# Side-chain recognition between a minibinder and a PilZ domain-containing protein

The target was a PilZ domain-containing protein from Pseudomonadota.

Target sequence: MAAFGSARPVDERGTPRDEVHFRTRAFGPDARPVNLLIVNISALGLMARCDVPYKVGDRLTVTLPVVGVITTEIRWLLGGRIGCELDQAIELADYYDLLAVLLRGR

Starting minibinder sequence: MTFEEFEEKAMQFAKFYWGNEPDEEELSEMLELTREFIEANPGLTAAQLETLREFAEFMKSKGQLVDEVNELLEEIEELLEEQ

Structure prediction before any mutation:
Amino acid sequence: MAAFGSARPVDERGTPRDEVHFRTRAFGPDARPVNLLIVNISALGLMARCDVPYKVGDRLTVTLPVVGVITTEIRWLLGGRIGCELDQAIELADYYDLLAVLLRGR
Amino acid sequence: MTFEEFEEKAMQFAKFYWGNEPDEEELSEMLELTREFIEANPGLTAAQLETLREFAEFMKSKGQLVDEVNELLEEIEELLEEQ
């Protein structure tokens, strides 16, 4: 496995993590709405800025274009950002459709 | 190095190793960088210290060098108590 390098990070299936800037709504463990700014995404996970101090293991239901509402689990937090793992990978064709929407600045 | 610069390095580490595993040398280097940053910056705010604690917890989740990461966590927690 390559160590810390300059190459773009990818998951085990070679799906890249892409930098984005997309505001959306999610729902926390108590069904309370929260706004997220998604800053990084792949078919397996996303990173977002989130003002609510969740904990590792908390679950968020996140609204995305193309694929709709997805369920996730928080795997880490750092400086107001959260890393969320998707319960189910986004099908790659759908992922690239999603990415096209997110990168157009919409 | 400023806190913002350190935070960016920590963020890049978390992004790269989320779903991957660093080898022990890579983790040791980041632990050393974190300790050096704390030593060089005695005036860190509680919010900055909390971010450092979060990063140490991320490093602990990798399951290597656990004693060393726990020592770092104890140092950060002690600094937080002094706030």
């Amino acid at each position: 496995m390559a160590a810390f390098g300059s190459a773009r990070p990818v998951d085990e299936r070679g799906t890249p993590r892409d930098e984005v800037h997309f505001r959306t709504r999610a729902f926390g463990p108590d069904a309370r709405p929260v706004n997220l700014l998604i800053v990084n995404i792949s078919a397996l996970g996303l990173m977002a800025r989130c003002d609510v101090p969740y904990k590792v293991g908390d679950r968020l239901t996140v609204t995305l274009p193309v694929v709709g509402v997805i369920t996730t689990e928080i795997r880490w937090l750092l400086g107001g950002r959260i890393g969320c793992e998707l319960d189910q990978a986004i099908e790659l064709a759908d992922y690239y459709d999603l990415l096209a929407v997110l990168l157009r600045g919409r | 190095m400023t806190f913002e610069e350190f935070e960016e390095k920590a963020m890049q580490f978390a992004k790269f190793y989320w779903g991957n595993e660093p080898d022990e040398e890579e983790l040791s280097e980041m632990l050393e960088l974190t300790r050096e940053f704390i030593e060089a910056n005695p005036g860190l705010t509680a919010a900055q210290l909390e971010t450092l604690r979060e990063f140490a917890e991320f490093m602990k989740s990798k399951g290597q060098l656990v004693d060393e990461v726990n020592e770092l966590l104890e140092e950060i927690e002690e600094l937080l108590e002094e706030q």

All structures and binding outcomes described here were computed, not measured.

## The binder's loop at position 18

The first trial made the edit W18V, and the variant was predicted to bind far worse than the starting design. In the binder's loop, W18 had lain against target residues R17, G45, L46, W76, G83, C84 and E85, with a backbone hydrogen bond to R17. With valine, the binder could not be placed reliably. Glycines leave room on a strand for a broad ring, and a short, branched side chain probably could not cover that surface.

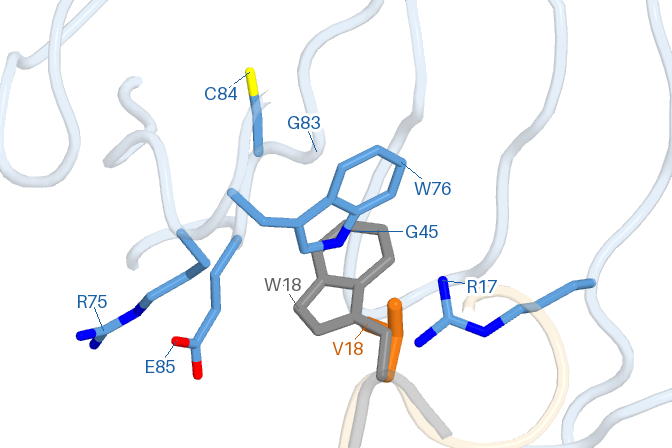
W18V, laid onto the earlier design's pose near target R17, G45, W76 and G83, with the old side chain in gray, the new one in orange and target residues in blue. The close-ups each come from a single predicted structure, whose polar contacts are dashed; only those that persist from model to model count as bonds in the text.

In the second trial, the binder with W18F was predicted to underperform the running best, still the starting design, by a wide margin. Again no dependable pose emerged. An aromatic ring alone was apparently insufficient, which suggested that the site favored the size or shape of tryptophan's fused rings. W18 stayed.

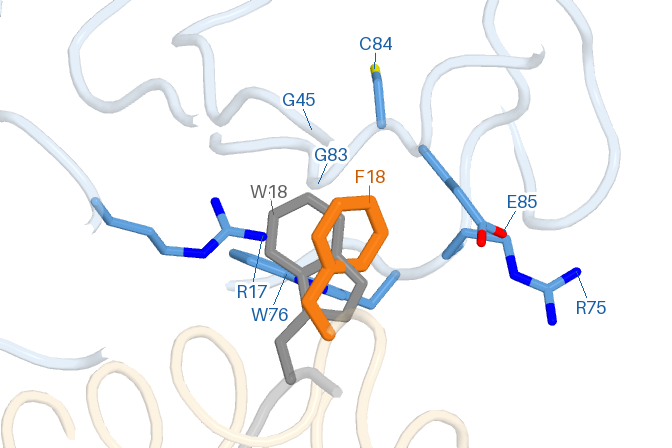
W18F beside target R17, G45, W76, G83 and C84.

## The first helix and outlying positions

The third trial combined M11Q and E26D, and predicted binding suffered badly. Binder M11 had rested among target M47, W76, L78 and R81, whereas E26, in the binder's second helix, had no lasting contact. The variant's placement was uncertain. A polar amide in a largely nonpolar patch was the likelier cause, although the edits were not tested separately. Neither was kept.

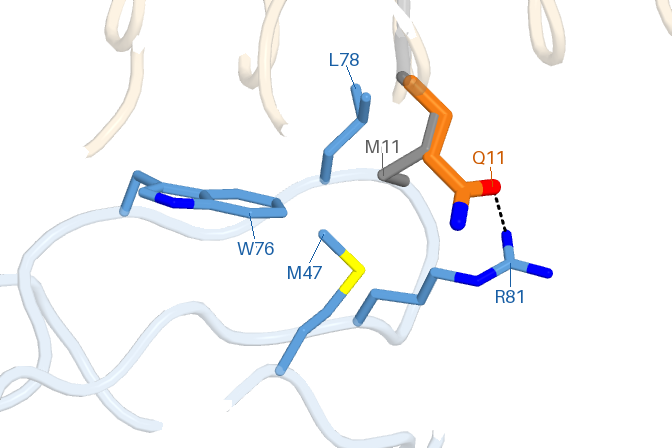
M11Q among target M47, W76, L78 and R81.

Judged against the running best, the V66E variant of the fourth trial had a modelled hold that was about as firm. Neither valine nor glutamate at this position in the binder's fourth helix engaged the target steadily, which may explain why the new charge mattered so little. V66 was retained.

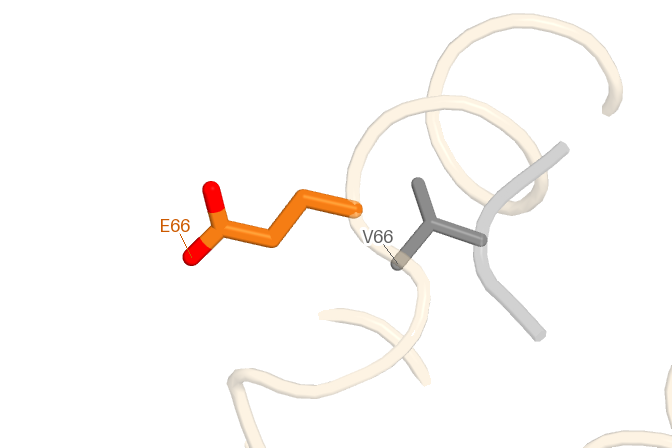
V66E, with no target residue near enough to be drawn.

In the fifth trial, F16K and Y17F together made the binder less sticky toward the target in the prediction. At the end of the binder's first helix, F16 had leaned on target F4 and P9, and Y17 on target F4. Lost aromatic packing was a possible cause, but the variant gave no trustworthy pose to confirm it. The pair was dropped.

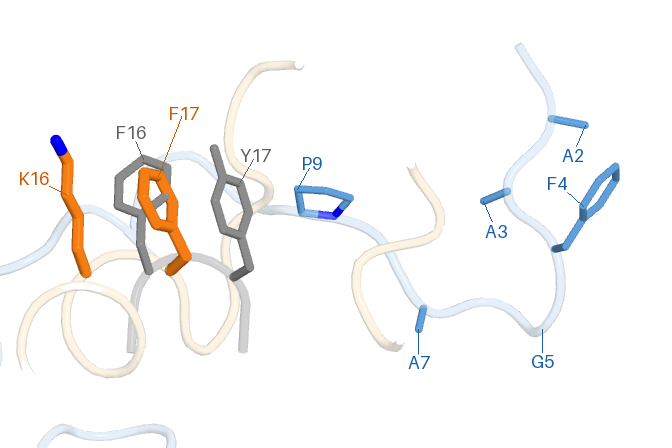
F16K and Y17F near target A3, F4 and P9.

The sixth trial paired K15L with Y17F and produced much tighter predicted binding. Binder L15 sat against target M47, as the lysine had, while F17 lacked the tyrosine's steady contact with target F4. Leucine plausibly suited the methionine better, offering a nonpolar surface with no charge to keep hydrated, but the gain could be assigned only to the pair. This variant became the running best.

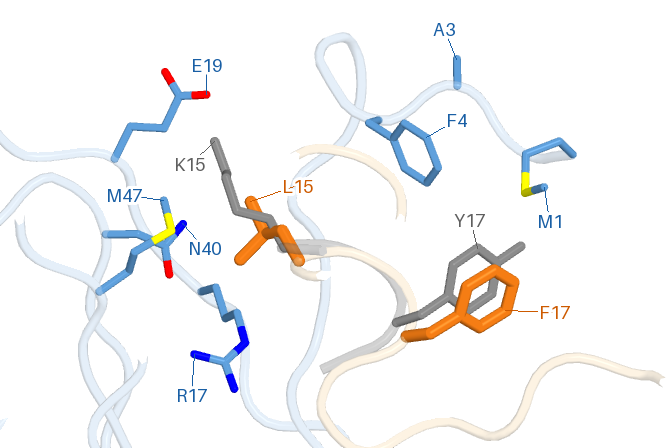
K15L and Y17F with target F4, R17, N40 and M47.

For the seventh trial's variant, carrying A10T and M11R, the computed binding was far worse. Binder A10 had only grazed target L78, while M11 had nestled against target M47, L78 and R81. No reliable arrangement was found after the edits. Arginine would have brought a positive charge into nonpolar surroundings beside target R81, and threonine may also have strained the helix. Both were discarded.

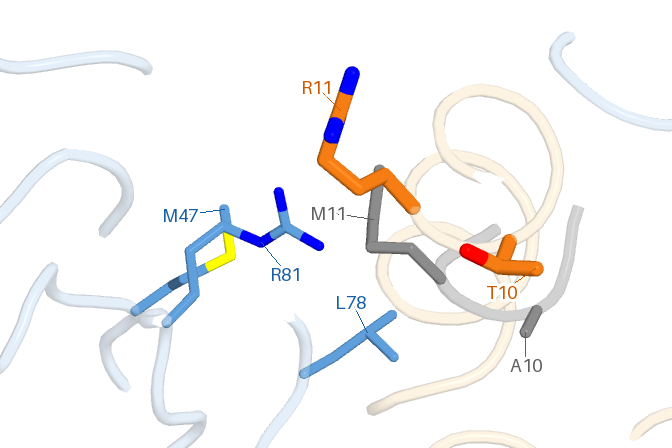
M11R and A10T facing target M47, L78 and R81.

In the eighth trial, the binder with L15E and T51I fell far short of the running best in predicted binding. Binder E15 still met target M47 and formed a hydrogen bond to target N40. In the binder's third helix, T51 had contacted target G79, but I51 merely brushed target L78. The pose shifted, bringing binder A14 onto target W76 and parting binder M11 from target M47. The new contacts apparently did not repay the disturbed packing, and neither edit was kept.

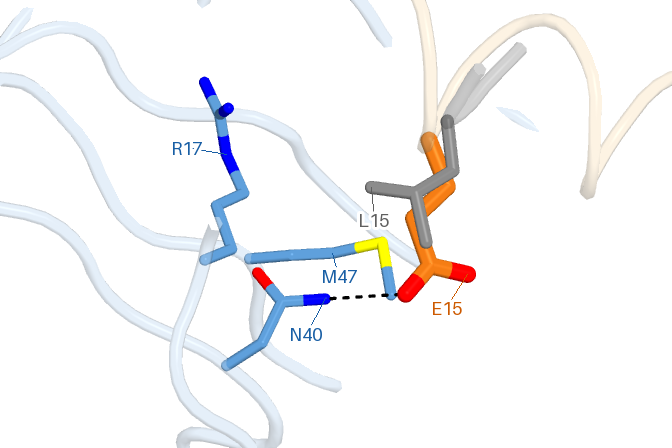
L15E near target R17, N40 and M47.

With M11L, the ninth trial, predicted binding improved. Binder L11 preserved the contacts with target M47, L78 and R81 and also reached W76. Nearby, binder E7 gained a salt bridge with target R81, and binder L15 settled against target W76. Leucine is nonpolar like methionine but less flexible, and it may have seated the helix more snugly. The edit joined the running best.

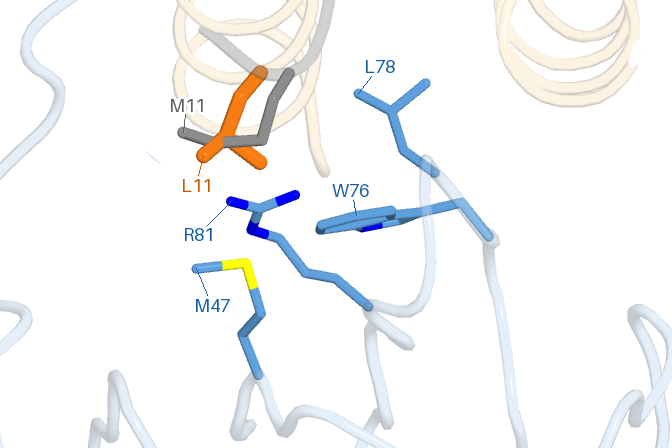
M11L among target M47, W76, L78 and R81.

Against that running best, the F16Y variant of the tenth trial was expected to hold the target about equally well. Binder F16 had by then been only skimming target V10 and D11, and Y16 lay against target F4 instead. The added contact brought no evident benefit, suggesting a peripheral position, and F16 remained.

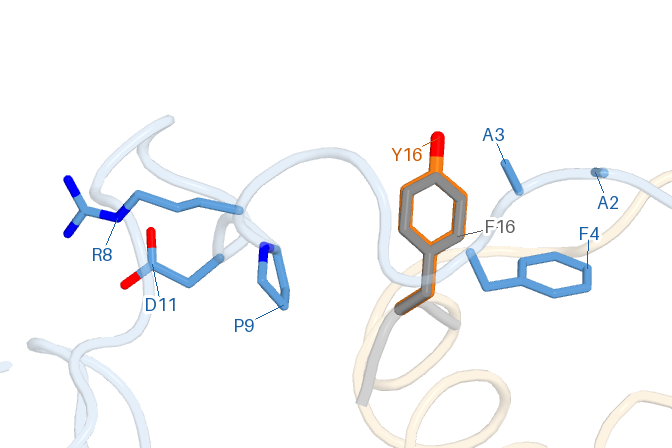
F16Y near target F4, R8, P9 and D11.

## The loop and helices around target W76

In the eleventh trial, W18I and N20W left the modelled binder less sticky toward the target. Binder I18 retained target W76, G83, C84 and E85 but gave up R17, G45 and L46. Binder W20 spread over target R13, G14 and L44, whereas the asparagine had made only glancing contacts.

Elsewhere, binder A14 gained packing and a backbone hydrogen bond with target W76, and binder L15 reached target R17, while binder L11 and T51 lost target M47 and G79, respectively. The added contacts may have partly offset the smaller side chain at position 18, but the pair was not adopted.

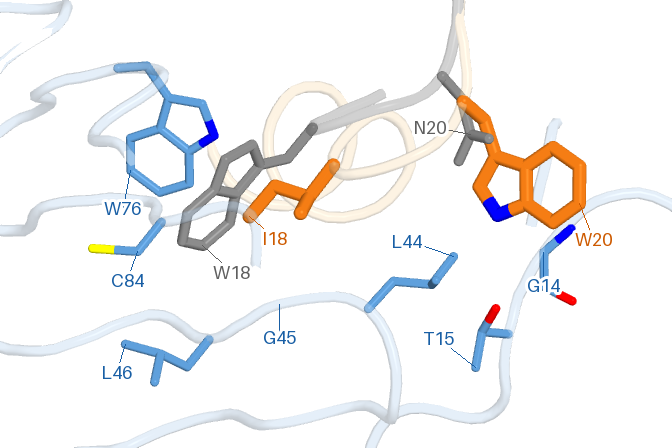
W18I and N20W, with the old binder laid onto the new pose, near target G14, L44, G45, W76 and C84.

L11Y, in the twelfth trial, produced much weaker predicted binding. Binder Y11 touched target M47, W76 and R81 but no longer L78. The binder moved, losing both the salt bridge from its E7 to target R81 and the contact of its L15 with target W76. The rigid ring was probably too bulky for a space that accepted methionine and leucine, so L11 stayed.

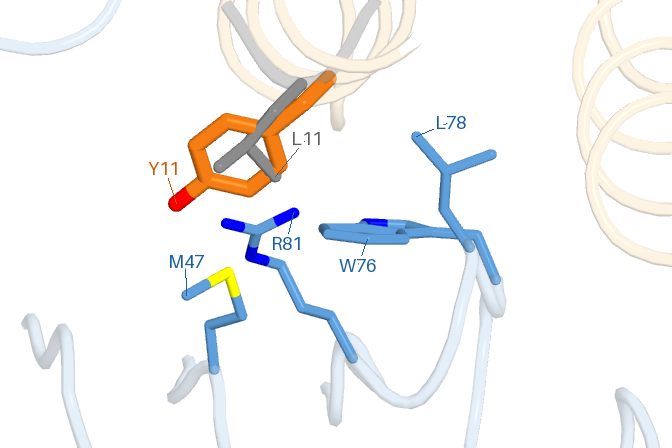
L11Y among target M47, W76, L78 and R81.

The thirteenth trial's variant, with W18D and E54S, was predicted to bind far worse. Of the tryptophan's partners, binder D18 kept only target W76, to which it also formed a hydrogen bond. Binder E54 had lain along target L77 and L78 and hydrogen-bonded to the backbone of G79, whereas S54 scarcely reached target V56.

In the shifted pose, binder E7 traded its salt bridge for a hydrogen bond to the target's G79 backbone, and binder A10 and A14 met target L78 and W76, respectively. Binder L11 lost target M47, and binder T51 lost target G79. Shortening both side chains probably removed separate supports, though their shares were unresolved. Neither edit was kept.

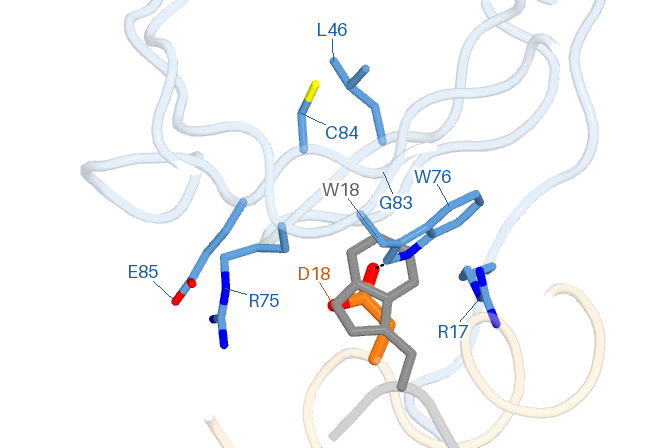
W18D beside target R17, L46, W76, G83 and E85.

## Along the face of the first helix

When the fourteenth trial introduced Q12N and L15E, predicted binding suffered. Binder position 12 had no steady partner before or after. Binder E15 formed a salt bridge with target R8 and a hydrogen bond with N40, keeping target M47 but not W76. Binder L11 lost target M47, and binder W18 gained target R75 while losing G45. Both variants containing E15 had thus fared poorly despite new polar bonds, perhaps because stripping water from a carboxylate beside methionine cost more than those bonds returned. The running best stood.

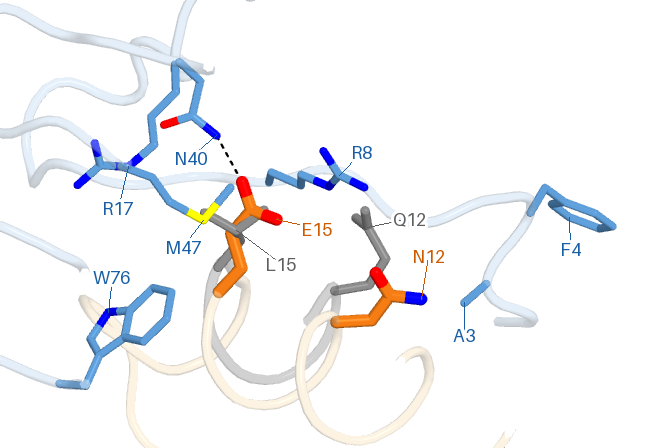
L15E and Q12N with target R8, N40, M47 and W76.

Compared with the running best, the fifteenth trial's F16K and L27V variant had a predicted hold neither clearly firmer nor looser. Binder K16 made no lasting contact, position 27 remained unengaged, and binder L15 slipped off target W76. The edits were not retained. F16K had accompanied a loss in the fifth trial, possibly because F16 was then packed against the target, whereas here it had little contact to lose.

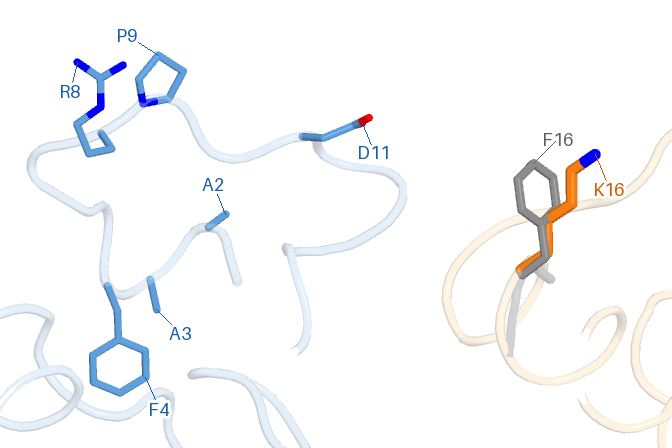
F16K near target F4, R8, P9 and D11.

In the sixteenth trial, A14I rendered the binder stickier toward the target, as modelled. Binder A14 had hardly reached target L78, but I14 pressed against both W76 and L78. The larger nonpolar side chain probably filled a gap, outweighing the lost contacts of binder L11 with target M47 and binder L15 with target W76. This variant became the running best.

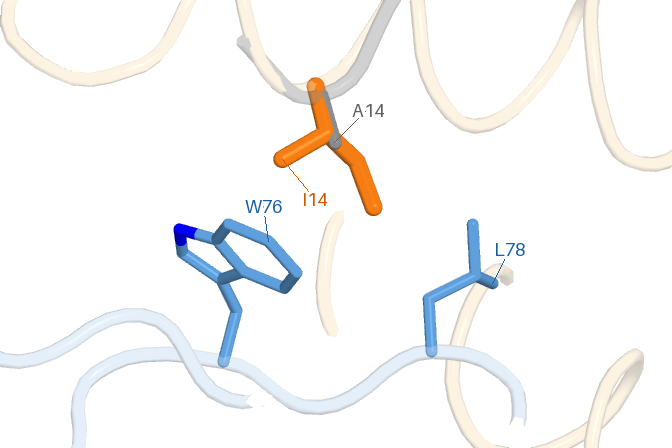
A14I beside target W76 and L78.

F13P and M30Q, in the seventeenth trial, produced far weaker computed binding. Binder F13 had rested on target F4, which binder M30 touched only lightly, and the variant could not be positioned with confidence. Proline removed an aromatic ring and, lacking a backbone amide hydrogen, probably disrupted the first helix, though the glutamine may also have contributed. Both edits were dropped.

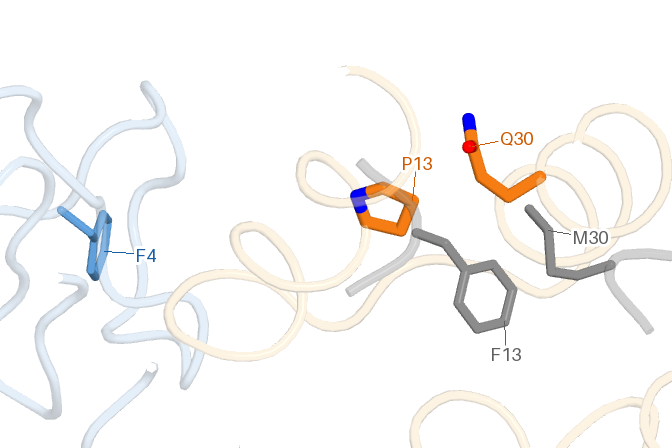
F13P and M30Q with target F4.

## The interface as a whole

The best design overall came from the sixteenth trial. It carried M11L, A14I, K15L and Y17F, had a confidently modelled interface, and was predicted to bind far better than the starting design.

Final sequence: MTFEEFEEKALQFILFFWGNEPDEEELSEMLELTREFIEANPGLTAAQLETLREFAEFMKSKGQLVDEVNELLEEIEELLEEQ

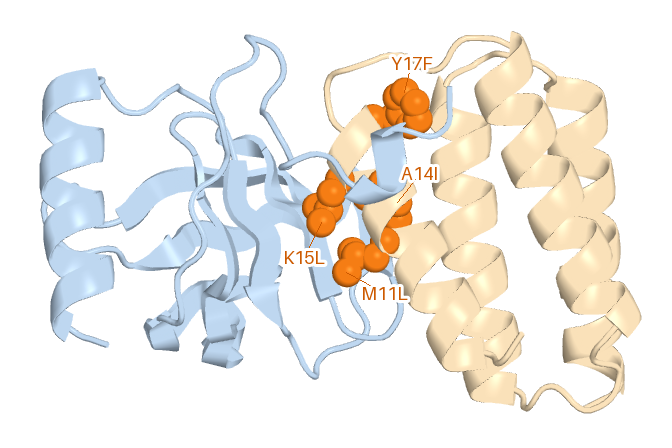
The final complex, with the target in pale blue, the binder in pale orange and the side chains changed by M11L, A14I, K15L and Y17F as orange spheres.

The predictions favored tryptophan at binder position 18, lying against target R17, L46, W76, G83 and C84. They also favored aliphatic side chains along the binder's first helix: leucine at 11 and isoleucine at 14 against target W76 and L78, and leucine at 15, which arrived together with F17, against target M47.

Around this core, binder E7 paired with target R81, and binder F13, F16 and F17 gathered on target F4. From the binder's third helix, T51, E54, F55 and F58 covered the target's stretch from W76 to G79, with E54 hydrogen-bonded to the G79 backbone. The individual worth of most of these contacts was untested, while binder positions 16 and 66 tolerated some change.

The predictions disfavored smaller side chains at binder position 18 and tyrosine at 11. On the less direct evidence of paired edits, they also argued against polar or charged residues at 11, glutamate at 15 and proline within the first helix. Close nonpolar fit over the target's strands generally served predicted binding better than added polar bonds.